# A minibinder for a Brevundimonas molybdopterin binding domain

A phenylalanine in a loop is the only aromatic residue at this site on the oxidoreductase molybdopterin binding domain from Brevundimonas. Around it lie small and aliphatic side chains mixed with acidic ones. All structures and binding effects described here come from computation, and none has been measured.

Target sequence: MRIALILTAVLALAPDPALAQSLVLQGAGGETVALEAADLLAFPQETVDLNSHGAVVTYAGPLLFELLGLAGAPESAEMHGAALAQAVRITASDGYQVVLSLGETDPGLRAARTIIAAPSATVDADRPAGFRVIVEDEIRPARSVYGVTRIEILNLSQGLPHSGSHH

Starting binder, 78 residues: MSEETLREIFEEYDDETFERLEKLFKKVLEQRGMNNSEEKLEKLKNLFKDYKDRIKQGKKHPSYSYLFREMLRFLREN

Backbone model:
């Protein structure tokens, strides 16, 4: 009775946010990859400064473009044709969503970088828990989503059936 | 010497670095259900062993960023 109520309250309050620290990538062909924070350490690291009024915050992490490569995204040399009609949908744990074009994540197409920062060990009002996307050089950081759980490549090409090509 | 080059020289090409990279690609091969994933991983491990041996012998070796992109290219082509 008392033990059961305590266990119920603890289970409702205690679950580790391990799912919030997992990042799912989905490619346009249905490729699916789930990454944990430690997996980002295997990527080449970029350092990006985000300048908000009166403060500079430094973020480190891999290019989003390289994460998407794990899910079947084309490399920079193949960023042409149908690849330019693809988008990237970023979903946060609270359901917030933004969209980038796939091409703007490619450093061979655009100099401004988009990176993924792993969860901070310290959680506070200035560093929300979970993965964060940082989109460099935006006047307002509206697309620099925090609490990211899912990143999907979407094919937005319509009315132009791709037929007959051999891969 | 550029900062990129200095960072790559002082970034650890140690066993832990290669283990993280190997773990990542093994995870990806398995999660994507790629055929012959064990054979593909073994070929990639042999490539890394060769680069690791070059570093130990003081020979020329690629940057970590180059190795990572070669592994992505390997994943895309298989």
């Amino acid at each position: 009775m008392r033990i059961a109520l305590i266990l119920t309250a603890v289970l409702a309050l205690a679950p580790d946010p391990a799912l919030a620290q997992s990042l799912v990538l989905q490619g346009a062909g249905g490729e699916t990859v789930a990454l944990e924070a430690a997996d980002l350490l295997a990527f080449p690291q970029e350092t990006v400064d985000l300048n908000s009024h009166g403060a500079v915050v430094t973020y480190a992490g891999p290019l989003l473009f390289e994460l998407l490569g794990l899910a079947g995204a084309p490399e920079s040399a193949e960023m042409h044709g149908a690849a330019l009609a693809q988008a990237v949908r970023i979903t946060a744990s609270d359901g917030y969503q933004v969209v980038l074009s796939l091409g703007e994540t490619d450093p061979g197409l655009r100099a401004a970088r988009t990176i993924i920062a792993a969860p901070s060990a310290t959680v506070d009002a200035d560093r929300p828990a979970g993965f964060r996307v940082i989109v460099e050089d935006e006047i307002r950081p509206a697309r620099s989503v925090y609490g990211v759980t899912r990143i999907e490549i979407l094919n937005l090409s319509q009315g132009l059936p791709h037929s007959g090509s051999h891969h | 010497m550029s900062e990129e080059t200095l960072r790559e020289i002082f970034e650890e090409y140690d066993d832990e670095t290669f283990e993280r990279l190997e773990k990542l690609f093994k995870k990806v091969l398995e999660q994507r259900g790629m055929n012959n994933s064990e054979e593909k991983l073994e070929k990639l491990k042999n490539l890394f062993k060769d680069y690791k041996d070059r570093i130990k012998q003081g020979k020329k070796h690629p940057s970590y960023s180059y190795l990572f992109r070669e592994m992505l290219r390997f994943l895309r082509e298989n």

The binder meets the site with its helices 2 and 4. Every substitution is made in the binder, and each design is built on and compared with the incumbent, the best design so far.

## The edges of the site and the binder's helix 1

What does Y64R do in helix 4? Predicted affinity decreases. The binder's Tyr64 packs on the target's Ala42 and hydrogen-bonds to its backbone, whereas arginine only rests against the neighboring Pro44. The lost hydrogen bond may be the cost, despite a new salt bridge between binder Arg76 and target Glu75.

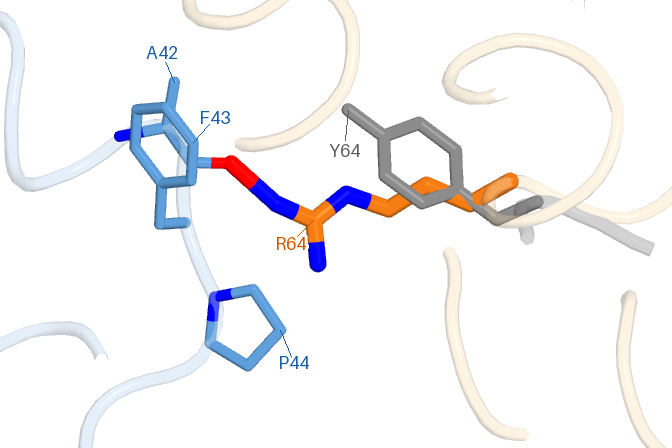
Y64R near target Ala42, Phe43 and Pro44, with the old binder laid onto the new pose, the old side chain gray, the new one orange and target residues blue. Dashes in these pictures mark polar contacts in a single prediction; only those that persist from model to model count as bonds in the text.

How does K27Y/Q31M fare in helix 2? It is far less likely to bind, by the model. The binder's Lys27 forms a salt bridge with target Asp39, and its Gln31 hydrogen-bonds to the backbone of target Ala34. Tyrosine lacks the charge and methionine the hydrogen-bond donor. No reliable pose emerges, and the two effects cannot be separated.

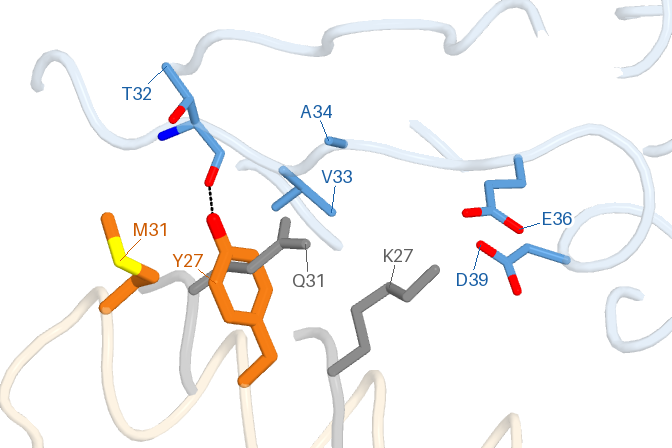
K27Y/Q31M beside target Thr32, Val33, Ala34, Glu36 and Asp39.

What follows from E12D, in helix 1? It is expected to hurt. Neither side chain keeps steady contact with the target, yet the pose shifts: binder Val28 leaves target Leu70 and binder Arg32 leaves target Val33, while helix 4 gains contacts. Aspartate suits helices less well than glutamate, so an indirect effect is possible.

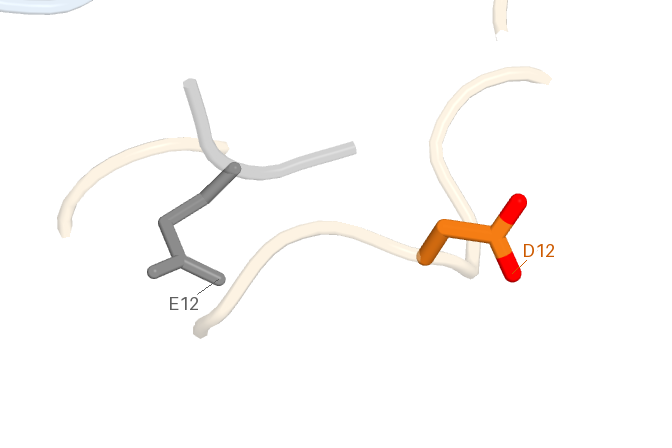
E12D, with the old binder laid onto the new pose and no target residue close enough to draw.

And T5E, in the same helix? This substitution is predicted to impair binding. Position 5 makes no lasting contact with either side chain. Binder Phe68 loses its packing on target Glu66, but the contacts do not show why.

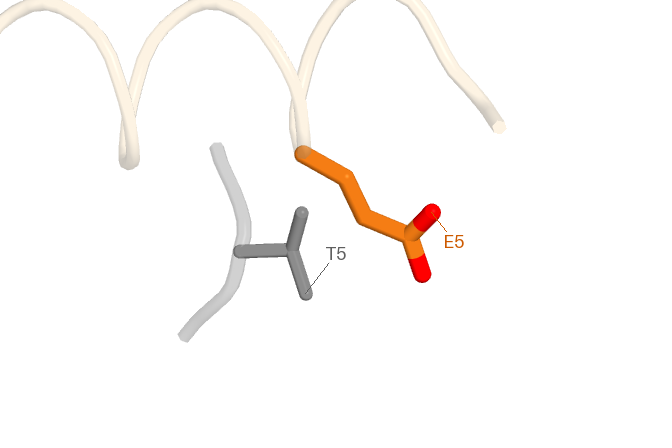
T5E, with the old binder laid onto the new pose and no target residue within drawing range.

## Phe43, Leu70 and the loop around the target's Glu75

What happens when K27L/F68L changes both contact helices? Predicted affinity decreases sharply, and the model cannot place the binder with confidence. Leucine at 27 cannot pair with target Asp39. Leucine at 68 replaces a ring that spans target Ala42, Phe43, Pro44 and Glu66. Either change, or both, could be responsible.

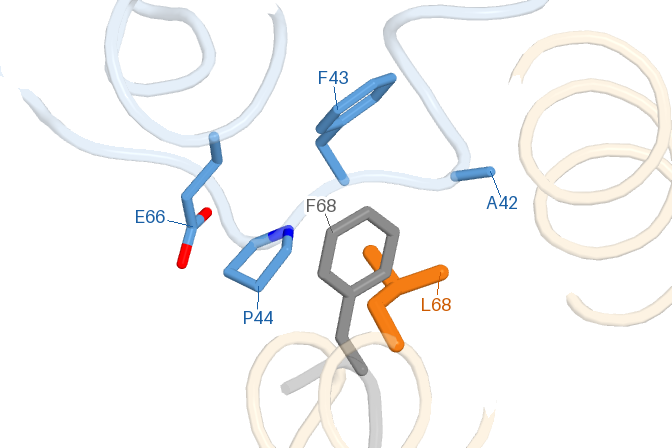
F68L, laid onto the earlier design's pose, near target Ala42, Phe43, Pro44 and Glu66.

What about L72F/R76Y, which puts two rings into helix 4? It is expected to reduce affinity greatly. Binder Phe72 keeps the leucine's contacts with target Gly69 and Leu70 and adds Ala71 and Gly72. Binder Tyr76 moves to target Glu31, giving up the arginine's packing on Glu75 and its hydrogen bond to the Ala73 backbone. The pose shifts, and binder Leu24 and Val28 both lose target Leu70. The added bulk may be levering helix 2 out of position.

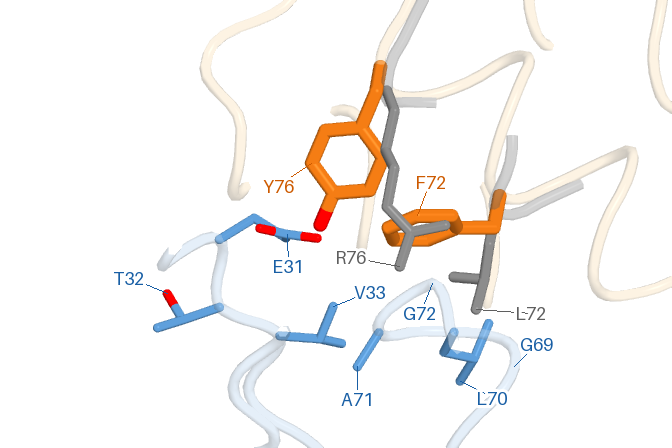
L72F/R76Y, with the old binder laid onto the new pose, near target Glu31 to Val33 and Gly69 to Gly72.

How does L75K compare? The model finds it much less likely to bind. The binder's Leu75 packs against the target's Leu70, but lysine finds no steady partner. The pose moves, taking binder Val28 off that leucine too. A charged group is probably a poor match for this hydrophobic spot, even with acidic residues elsewhere in the site.

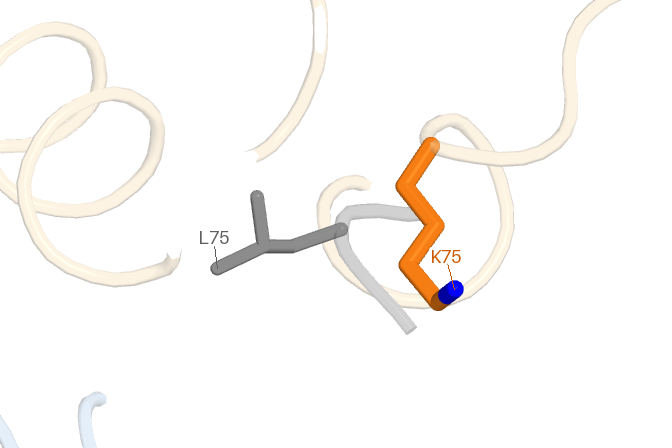
L75K, with the old binder laid onto the new pose and no target residue near enough to show.

What is the effect of T17N, in helix 2? Predicted affinity increases, and this design becomes the incumbent. Neither threonine nor asparagine touches the target consistently, and no contact changes elsewhere, so the contacts leave the gain unexplained.

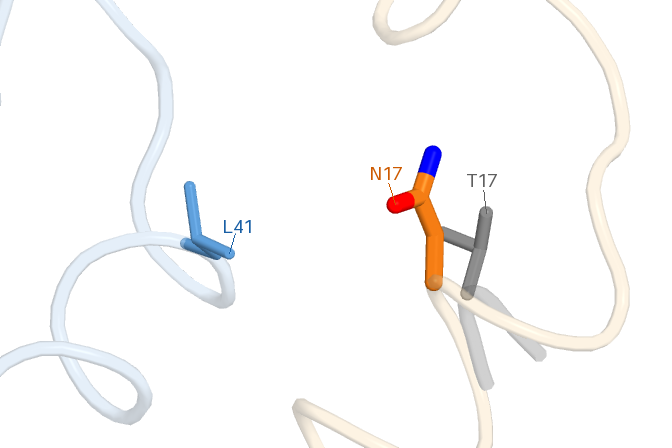
T17N near target Leu41.

Where does E3L/R76D lead? It is predicted to impair binding severely. Position 3, in helix 1, stays clear of the target. Aspartate at 76 loses the arginine's hold on target Ala73 and Glu75, the pose shifts, and binder Tyr64 loses its hydrogen bond to target Ala42. A short acid cannot donate to a backbone carbonyl and may be repelled by Glu75, though E3L could contribute as well.

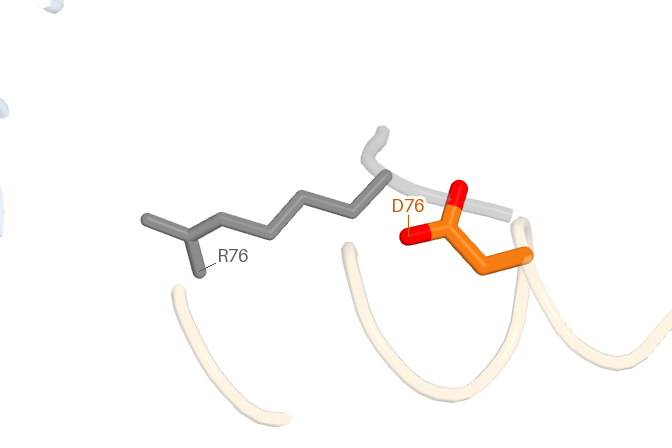
R76D, with the old binder laid onto the new pose and no target residue close enough to draw.

What comes of E8D/F68I? The pair is expected to enhance affinity and is carried forward with T17N. Position 8, in helix 1, has no steady contact before or after. Binder Ile68 keeps target Phe43 and Pro44 but gives up Ala42 and Glu66.

The neighbors rearrange. Binder Leu21 replaces Leu24 against target Ala42, Tyr64 reaches target Pro44, and Lys27 gains a hydrogen bond to the backbone of target Ala34, while binder Val28 leaves target Leu70. The smaller side chain at 68 may let the helices settle differently, but neither substitution is tested alone.

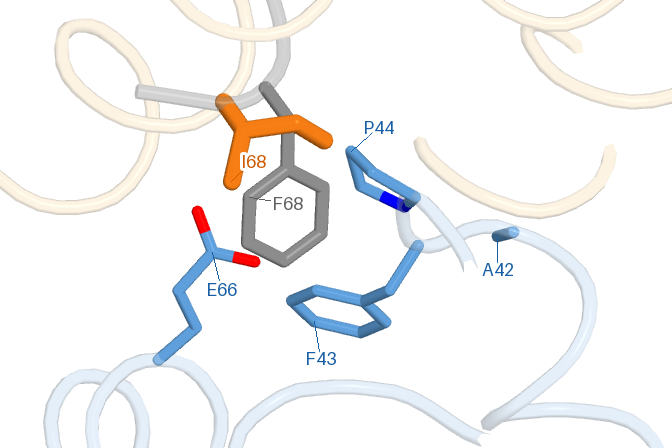
F68I beside target Ala42, Phe43, Pro44 and Glu66.

## The target's Ala42 and the side chains around it

Does T5E behave differently on this incumbent? It is again expected to hurt. Position 5 still has no steady contact, but binder Lys27 loses its hydrogen bond to target Ala34, and binder Tyr64 and Met71 slip off target Pro44 and Phe43, respectively. Any influence seems indirect.

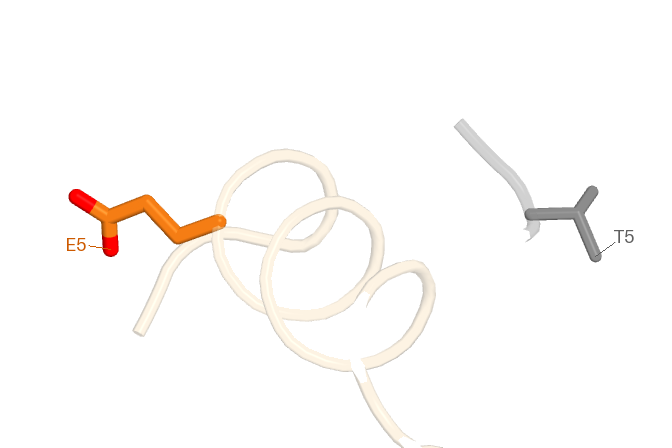
T5E, with the old binder laid onto the new pose and no target residue in range.

What does Y64R/R76K bring? Predicted affinity is about the same, and the incumbent stays. Binder Arg64 keeps target Pro44 but loses the hydrogen bond to Ala42, a bond that binder Tyr13 now makes, perhaps compensating. Binder Lys76 no longer packs on target Glu75 but still bonds to the Ala73 backbone, suggesting that either long, positive side chain can do that job.

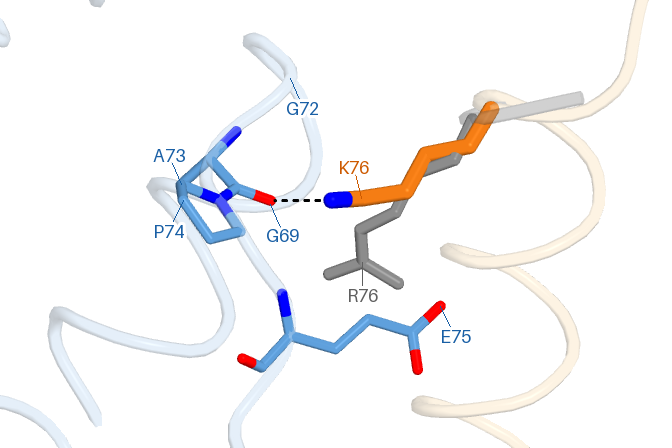
R76K beside target Gly69, Gly72, Ala73, Pro74 and Glu75.

How does the site respond to R20W, in helix 2? A large decrease in affinity is predicted. The binder's Arg20 lies against target Leu41 and Ala42, whereas tryptophan only grazes Ala38. Binder Leu21, Lys27 and Met71 also lose contacts. The rigid ring probably cannot follow the surface as the flexible arginine does.

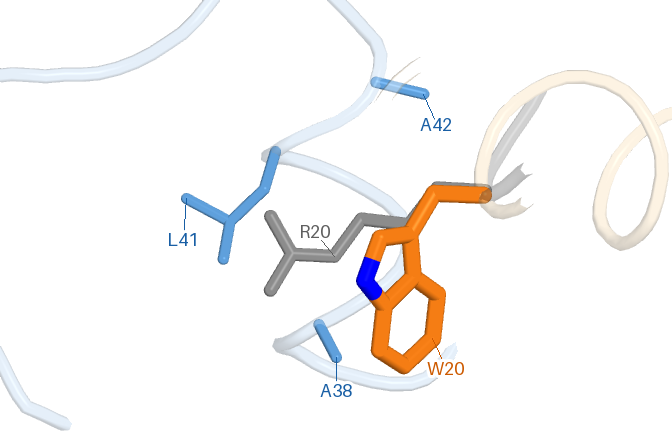
R20W near target Ala38, Leu41 and Ala42.

And L21D, one position along? By the model, binding becomes far less likely, with no dependable pose. The binder's Leu21 covers target Ala42, whose methyl group offers nothing to a charge. Aspartate would remove that hydrophobic contact and might also destabilize helix 2.

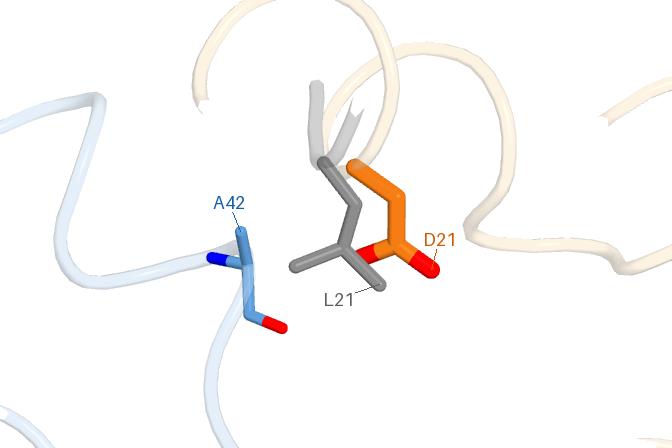
L21D next to target Ala42.

What happens when T5E/Y64R combines two earlier substitutions? The design is expected to reduce affinity. Binder Glu5 stays off the target, and Arg64 keeps target Pro44 without the hydrogen bond to Ala42. Binder Arg76 gains a salt bridge to target Glu75, but Lys27 and Met71 lose target Ala34 and Phe43, respectively. T5E alone is already unfavorable, so the share due to Y64R is unclear.

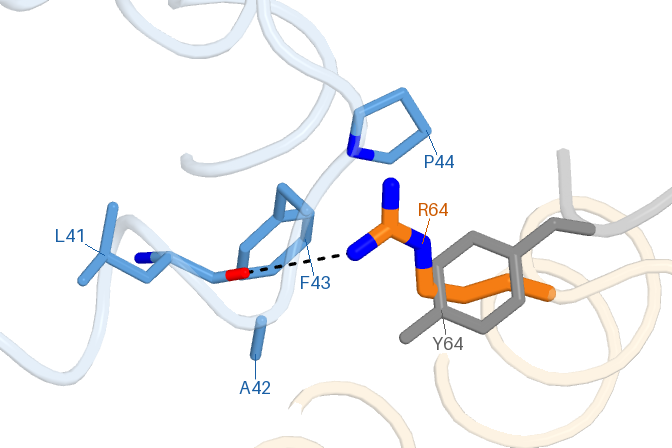
Y64R near target Leu41, Ala42, Phe43 and Pro44.

What does I68L, an exchange of isomers, do? Predicted affinity decreases steeply. Leucine touches the same target residues, Phe43 and Pro44, yet binder Leu21 loses target Ala42, Tyr64 loses target Pro44, and Lys27 loses its hydrogen bond to target Ala34. Binder Arg76 gains a salt bridge to target Glu75, to no net benefit. Isoleucine branches closer to the backbone, and that shape may be what lets its neighbors fit.

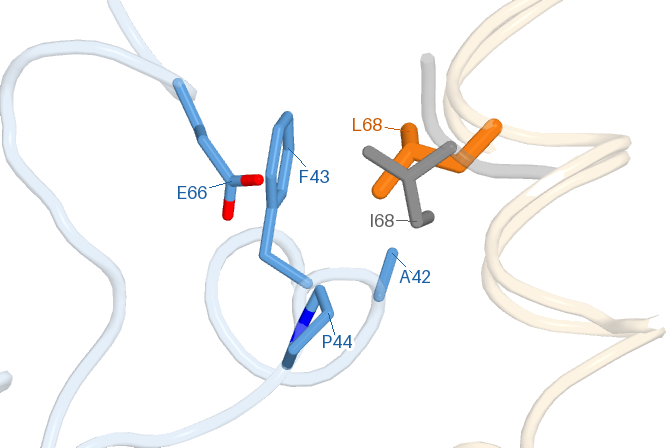
I68L beside target Ala42, Phe43, Pro44 and Glu66.

## The whole interface

The best design carries E8D/T17N/F68I. It is far more likely to bind than the starting design, by the model, and its interface is predicted with confidence.

Final sequence: MSEETLRDIFEEYDDENFERLEKLFKKVLEQRGMNNSEEKLEKLKNLFKDYKDRIKQGKKHPSYSYLIREMLRFLREN

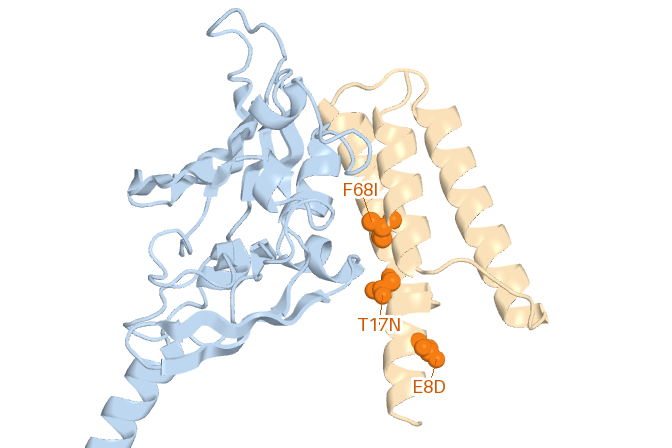
The final complex, with the target pale blue, the binder pale orange and side chains that differ from the start as orange spheres.

The predictions favor a fitted hydrophobic center. Binder Leu21 covers target Ala42, while binder Leu24, Ile68, Met71, Leu72 and Leu75 share target Phe43 and Leu70. Shape matters at position 68, where isoleucine is strongly preferred to leucine.

Around that center, the predictions favor hydrogen-bond donors that reach the target's backbone: binder Lys27 and Gln31 to Ala34, Arg32 to Leu70, Tyr64 to Ala42, and Arg76, or perhaps lysine, to Ala73. Binder Lys27 also pairs with target Asp39, and the flexible Arg20 lies along target Leu41 and Ala42. Support for positions 27, 31, 72 and 76 comes only from paired substitutions, and position 32 is untested.

Away from the interface, the model prefers asparagine at 17 and disfavors glutamate at 5 and aspartate at 12, for reasons the contacts do not reveal. At the interface, it favors avoiding charge at 21 and 75, tryptophan at 20 and, less certainly, an acid at 76 or rings at both 72 and 76.